Nanobody substitutions against a Thermoprotei isomerase

The target is 1-(5-phosphoribosyl)-5-[(5-phosphoribosylamino)methylideneamino] imidazole-4-carboxamide isomerase from Thermoprotei.

Target sequence: MIYIMPSIDISDGKAVKRIRGIRGSGIVVGNPIDIASKLYSDGYEYIHVVDLDAAEGRGDNENIIKEIVKIGFKWIQVGGGIRSIEKASRLLSYNVSAIVISTIFYTDTNLFRAILNSIGGEKILVAIDYNSNGNVYIAGWNRGVTTIASALDMIRNYNILGTLFTYISNEGTVKGIDRSICFYASKLDILKEYAGGVSSIEDLVYLKSCGFRFAVIGMALYQGILRGVKYV

Starting nanobody, numbered sequentially: QVQLQESGGGLVQSGGSLRLSCAASRNNFSILEMGWYRQAPGNQRELVASITSNGVTNYVDSVKGRFTISRDIAENTVYLQMNSLNPEDTAVYYCKGEVIFRGELEDYWGKGTQVTVSS

Predicted complex (target, then binder):
């Protein structure tokens, strides 16, 4: 099965959905706690939360994350601005199920190893935010740092929970998935998650065939596309 | 392999208490939810109590206020404290784990432990 994991991106205390990560683009979806509560009552069991303010160095939304944890999801994973053992440990102390790490995985290997050794790899997903050319980005998707192939080679050095692939070219849209990601994902034996452009059941069936177990979906759900779908 | 082992079952008089334990293996895996289920003769297996990876608990109405699920995260162990037991609680009690193991979402079941409540 592949399961839908709704995504909530938080900026300035509001749930937002940006087009291709561009600040100020897209829509304001509403109050993030209310949206998470509604998703839970609709039967979604897994949730992905991104703190865009923490990612951008403009404060944080940890109080909102703490409230979302109390709702009753089986699984909450949190990304955005996780650049220290203190931050990683603090999020886990709120009973967050896993953290999603991007920037420091690529820029500070010693710090990444220290976090891994401190909290355990079963709590860590590594993000691969990539464009249509297979280039991997960090820093709000403004800085290219490597290729997908090189990122996967780095990941193989660690015992982590999994990888979140985000197709940044279509993120925040319903323009369809990157079908070429299957080439890379089918070679991994860890947990695989996909975000970016998911718009149909056919997209989900394809991702399932590539070994993805979670589809992280925001815009399609907010637009009523795939509403009521929990898995395929 | 993830393995679940229940303990703490037995024979108890009505009104008594038991504490069930379920120890999970120490393999590299991540827990989504742990739960206790029971099956009385002639009945379907039913949920009794569950606890999410985030610590959120759920109980079937017939055990609310009498049973408490808890966990020890460091020891990968889940407990069911059963108080004010009555004969209708007689069943085989199973531990269930929903986990992520080697990139897959999988369910694991213990072998079960018998709880018998005499009148």
């Amino acid at each position: 099965m592949i399961y839908i994991m709704p995504s909530i991106d938080i900026s300035d205390g509001k749930a937002v959905k940006r087009i291709r990560g561009i600040r100020g683009s897209g829509i304001v979806v509403g109050n993030p706690i209310d949206i998470a509560s509604k998703l839970y009552s609709d039967g979604y069991e897994y949730i992905h939360v991104v703190d865009l303010d923490a990612a951008e160095g403009r404060g944080d939304n940890e109080n909102i994350i703490k409230e979302i944890v109390k709702i009753g999801f089986k699984w909450i994973q949190v990304g955005g601005g996780i650049r220290s053992i203190e931050k990683a440990s603090r999020l886990l102390s709120y009973n967050v199920s896993a953290i999603v790490i991007s920037t420091i995985f690529y820029t500070d290997t010693n710090l990444f190893r220290a976090i891994l050794n401190s909290i355990g790899g079963e709590k860590i997903l590594v993000a691969i935010d990539y464009n249509s050319n297979g280039n991997v980005y960090i820093a709000g998707w403004n800085r290219g740092v490597t290729t997908i192939a090189s990122a996967l080679d780095m990941i193989r050095n660690y015992n982590i929970l999994g990888t979140l692939f985000t197709y940044i070219s279509n993120e925040g849209t319903v323009k369809g998935i990157d079908r070429s990601i299957c080439f890379y994902a089918s070679k991994l034996d860890i947990l695989k998650e996909y975000a970016g452009g998911v718009s149909s059941i056919e997209d989900l069936v394809y991702l399932k065939s590539c070994g993805f177990r979670f589809a992280v979906i925001g815009m399609a759900l907010y637009q009523g596309i795939l509403r009521g779908v929990k898995y395929v | 392999q993830v393995q679940l082992q229940e303990s703490g079952g037995g024979l108890v008089q009505s009104g008594g208490s038991l504490r069930l334990s379920c120890a999970a293996s120490r393999n590299n895996f991540s827990i989504l939810e742990m739960g206790w289920y029971r099956q009385a003769p002639g009945n379907q297996r039913e949920l009794v109590a569950s606890i999410t990876s985030n610590g959120v608990t759920n109980y079937v109405d017939s055990v609310k206020g009498r049973f408490t699920i808890s966990r020890d995260i460091a020891e990968n162990t889940v407990y069911l404290q059963m108080n004010s037991l009555n004969p209708e609680d007689t069943a085989v009690y199973y531990c269930k784990g929903e986990v992520i193991f080697r990139g897959e979402l999988e369910d694991y079941w213990g072998k079960g432990t018998q709880v018998t409540v005499s009148s």

All structures and effects described here come from computation, not from experiment.

1. Binder L32, in CDR1, rests against target Y46 and W75. What does L32N do? Result: It is expected to hurt binding greatly. N32 keeps W75 but loses Y46, and binder N54 loses its hydrogen bonds to target N95 and S97. A polar amide probably suits these aromatic rings poorly.

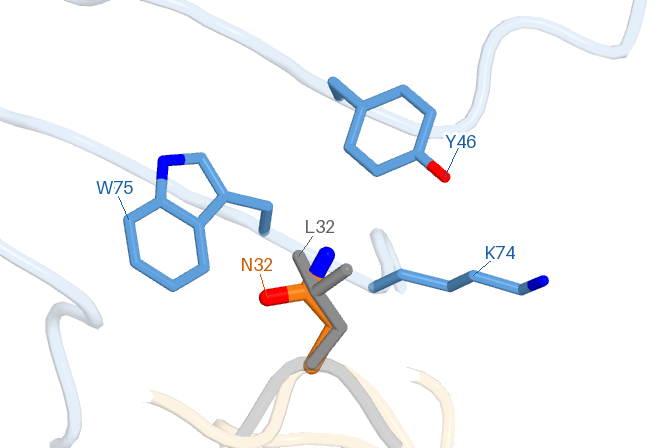
L32N beside target Y46, K74 and W75, with the old side chain gray, the new one orange and target residues blue. These views use one predicted model apiece and draw its polar contacts as dashes; the text goes by what most predictions agree on, which may be fewer bonds.

2. Binder I100, in CDR3, lies against target W75, L161 and L191. How does I100L fare? Result: The substitution is expected to hurt. Leucine meets the same residues, while hydrogen bonds shift elsewhere. Isoleucine's shape may fit better, but the local contacts do not explain the difference.

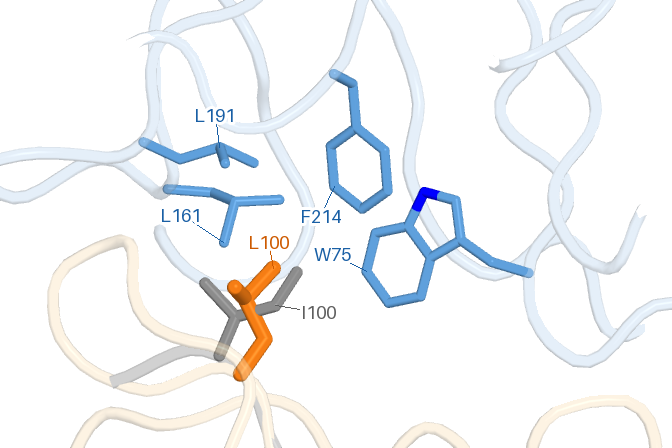
I100L with target W75, L161 and L191.

3. Binder T52, in CDR2, touches target K74. What follows from T52V? Result: Little change is expected, so the starting design remains the running best. Valine still touches K74, suggesting that the threonine hydroxyl is dispensable.

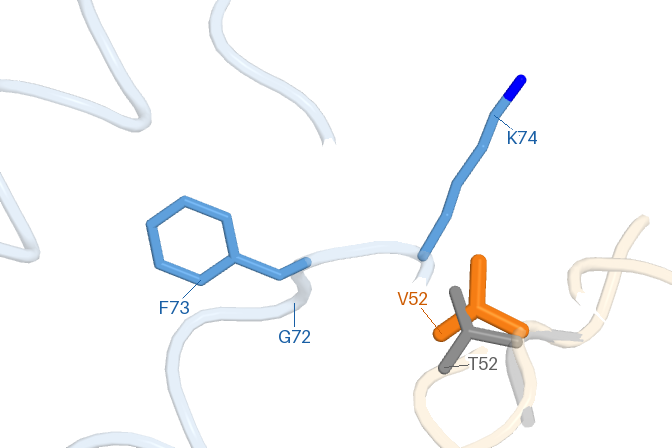
T52V near target G72, F73 and K74.

4. Binder L105, in CDR3, sits among target Y3, Y46 and F214. What is the effect of L105F? Result: This is expected to hurt. Phenylalanine retains Y3 and F214 but loses Y46. Its rigid ring may be too bulky for the site.

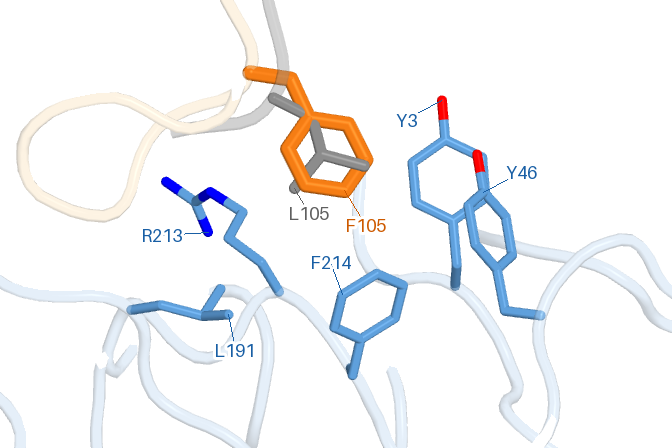
L105F with target Y3, Y46 and F214.

5. How does L105I fare at that same aromatic site? Result: It is expected to make little difference, and leucine stays. Isoleucine also keeps target Y3 and F214 while losing Y46, so that loss alone is unlikely to explain the cost of phenylalanine.

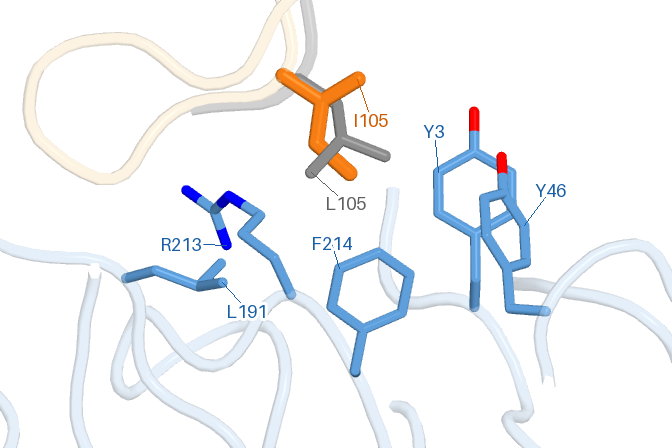
L105I with target Y3, Y46 and F214.

6. Binder E104, in CDR3, forms a salt bridge with target R213. What does E104I do? Result: It is expected to hurt badly. Isoleucine finds no lasting contact, and neighboring binder L105 loses target Y3. Removing the arginine's negatively charged partner is the likely cause.

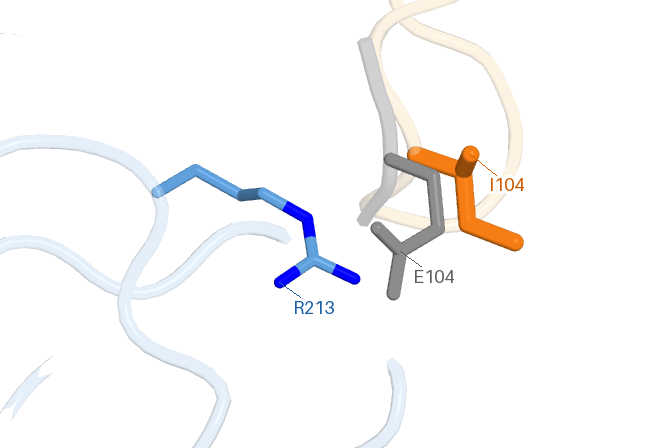
E104I with target R213.

7. Binder N54, in CDR2, hydrogen-bonds to target S97 and the backbone of N95. What happens with N54T? Result: The substitution is expected to help and enters the running best. Threonine instead bonds to the backbone of target F73 and nestles against W75 and I76. Binder L32 also gains contact with target K74, and binder framework residue R71 hydrogen-bonds to target N95. Threonine probably suits this spot by offering both a hydroxyl and a nonpolar methyl group.

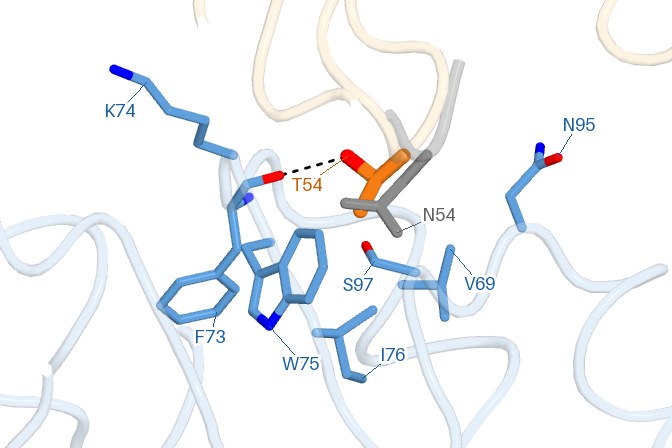
N54T among target F73, W75, I76, N95 and S97.

8. Binder N27, in CDR1, only grazes target E122. Does N27K matter? Result: The expected effect is negligible, and asparagine stays. Lysine remains just as peripheral, apparently too poorly placed to form a salt bridge.

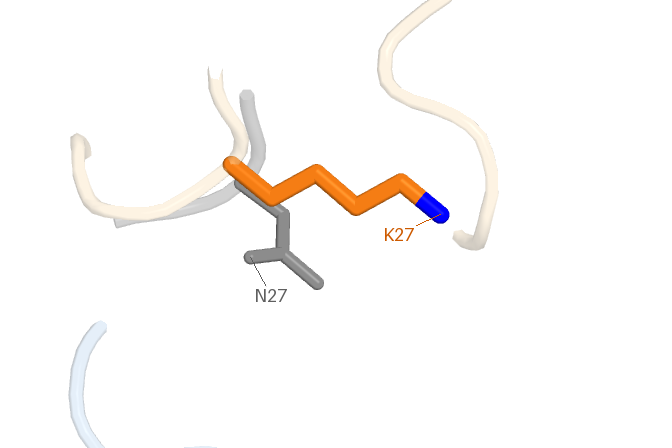
N27K, with no target residue near enough to be drawn.

9. Binder N28, also in CDR1, has no persistent target contact. Does N28F matter? Result: It is expected to help, and it joins N54T in the running best. The ring lies across target G121, E122, N159, I160 and L161, probably burying surface that asparagine leaves unused.

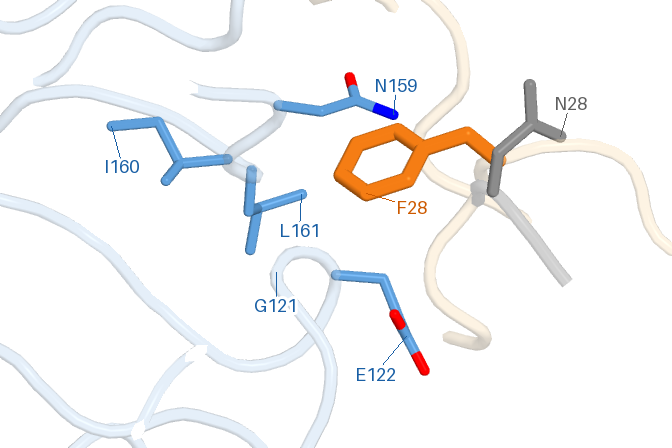
N28F with target G121, E122, N159, I160 and L161.

10. Binder F28 covers that patch, binder L32 meets target Y46, K74 and W75, and binder I100 meets target W75, L161 and L191. What does F28L + L32F + I100S do? Result: Together they are expected to hurt greatly. L28 has no stable contact, S100 only brushes L161 and L191, and F32 trades K74 for target F214. Lost packing at 28 and 100 is a plausible cause, though no substitution is isolated.

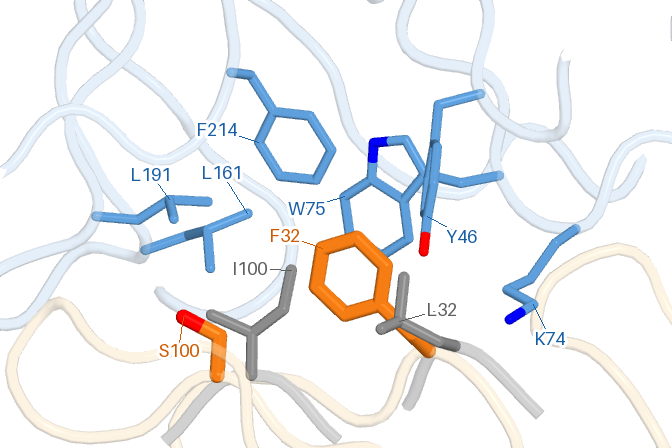
L32F + I100S with target Y46, W75, L161, L191 and F214.

11. Binder I31 in CDR1 and R102 in CDR3 lightly touch target W75 and D189, respectively, while binder I100 occupies its hydrophobic patch. How does I31M + I100T + R102K fare? Result: The set is expected to hurt. M31 and K102 stay marginal, while T100 keeps only a faint contact with target L161. The smaller, more polar residue at 100 may be responsible, but the effects cannot be separated.

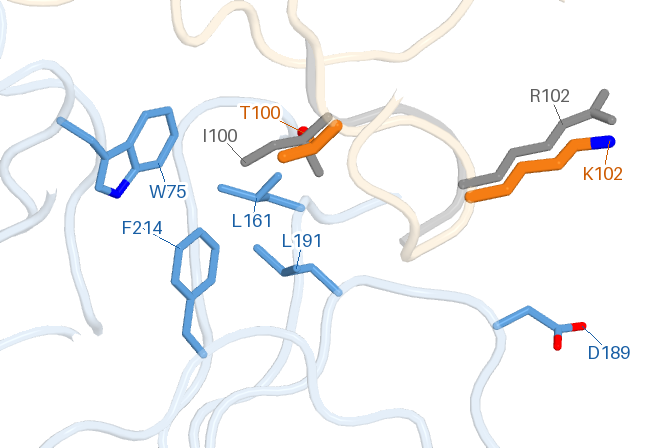
I100T + R102K with target W75, L161, D189 and L191.

12. Binder L32 contacts target Y46, K74 and W75, while binder T52 and V56, in CDR2, contact target K74 and G72, respectively. What follows from L32I + T52V + V56A? Result: The combination is expected to help, and all three enter the running best. Each position keeps its partners. Binder S53 gains a backbone-to-backbone hydrogen bond with K74, while binder E33 loses its packing against that lysine. CDR2 may settle more snugly. T52V alone is neutral in an earlier background, and the credit here belongs to the set.

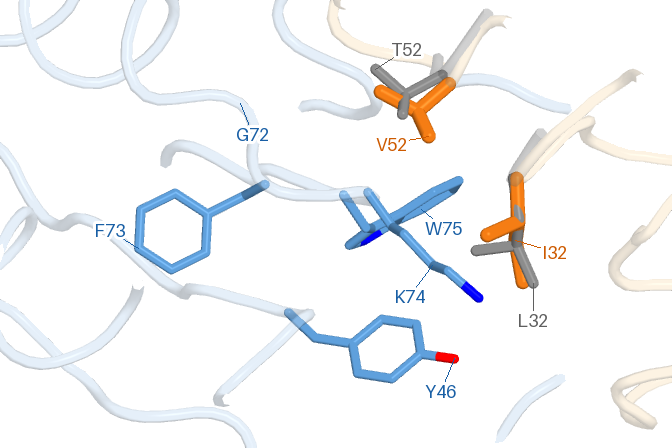
L32I + T52V with target Y46, G72, K74 and W75.

13. Binder I32 now rests on target Y46, K74 and W75. What does I32W do? Result: Tryptophan is expected to hurt. It reaches target L191 and F214 but leaves K74, and binder F29 replaces F28 against target G121, E122 and N159. The large ring probably pushes CDR1 into a less favorable arrangement.

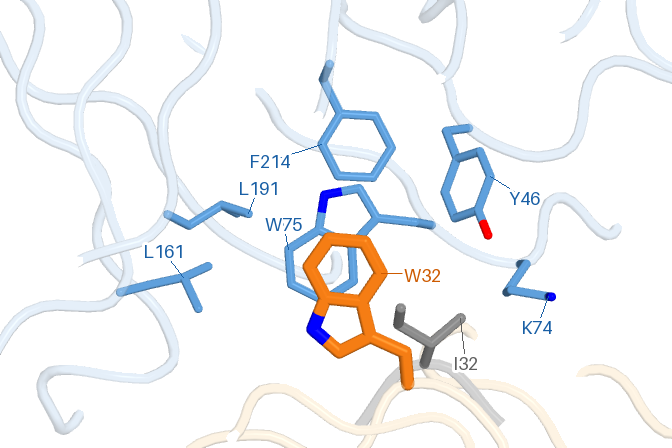
I32W with target Y46, K74, W75, L191 and F214.

14. Binder T54 bonds to the target F73 backbone and touches W75 and I76, binder I100 meets target W75, L161 and L191, and binder R102 skims target D189. What about T54V + I100L + R102K? Result: These are expected to hurt. V54 touches target G72, F73 and I76 but lacks the hydrogen bond, and binder R71 loses its bond to target N95. L100 and K102 keep the same partners. Both the missing hydroxyl and I100L, unfavorable alone in trial 2, may contribute.

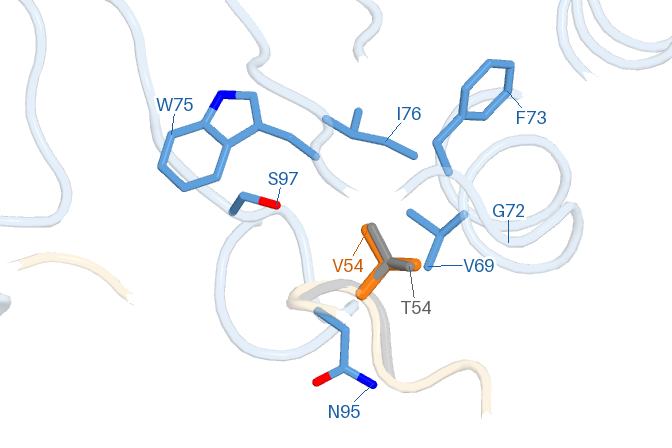
T54V with target G72, F73, W75 and I76.

15. In the running best, binder L105 contacts target Y3 and F214. How does L105V fare? Result: No appreciable change is expected, so leucine stays. Valine reaches the same rings, suggesting that a smaller aliphatic side chain suffices.

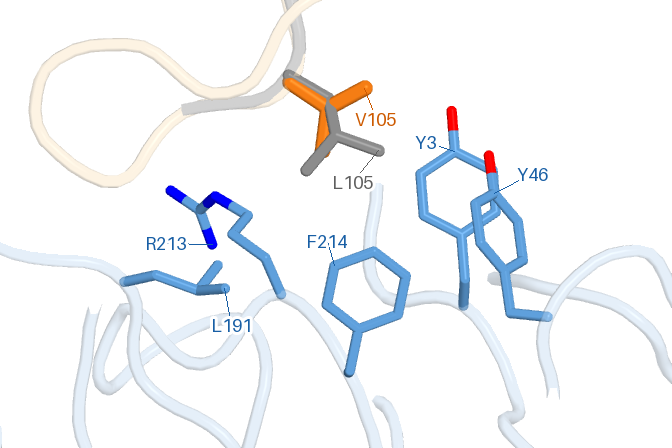
L105V with target Y3, Y46 and F214.

The best design overall carries N28F + L32I + T52V + N54T + V56A, which together are expected to help greatly relative to the start.

Final sequence: QVQLQESGGGLVQSGGSLRLSCAASRNFFSIIEMGWYRQAPGNQRELVASIVSTGATNYVDSVKGRFTISRDIAENTVYLQMNSLNPEDTAVYYCKGEVIFRGELEDYWGKGTQVTVSS

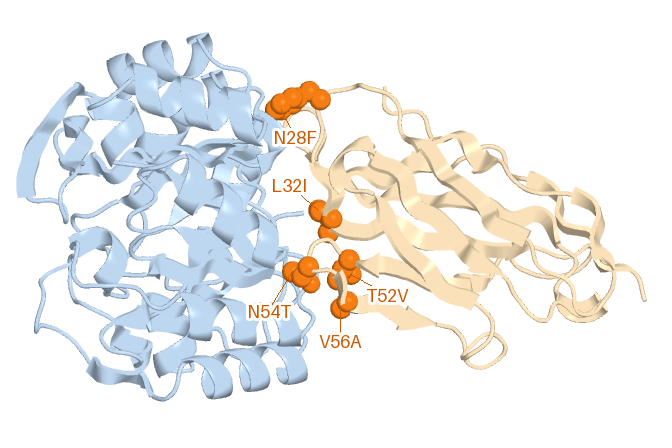
The final complex, with the target pale blue, the binder pale orange and side chains that differ from the start as orange spheres.

The predictions favor a binder that surrounds target W75 with medium-sized aliphatic side chains: isoleucine or leucine at 32, and isoleucine at 100. They also favor phenylalanine at binder position 28 to extend the interface, and threonine at 54 to combine packing with a hydrogen bond. Binder position 105 accepts leucine, isoleucine or valine, while the benefit of V52 and A56 appears only as a set with I32.

Around this core, the favored design pairs binder E104 with target R213. Binder E33 and E98 form salt bridges with target K74, and binder S30 and S53 supply hydrogen bonds, although these positions are untested. The predictions argue against removing the charge at 104, placing asparagine or tryptophan at 32, using phenylalanine at 105, or using leucine at 100. Small polar residues at 100 also look unfavorable, though that evidence comes only from combined substitutions.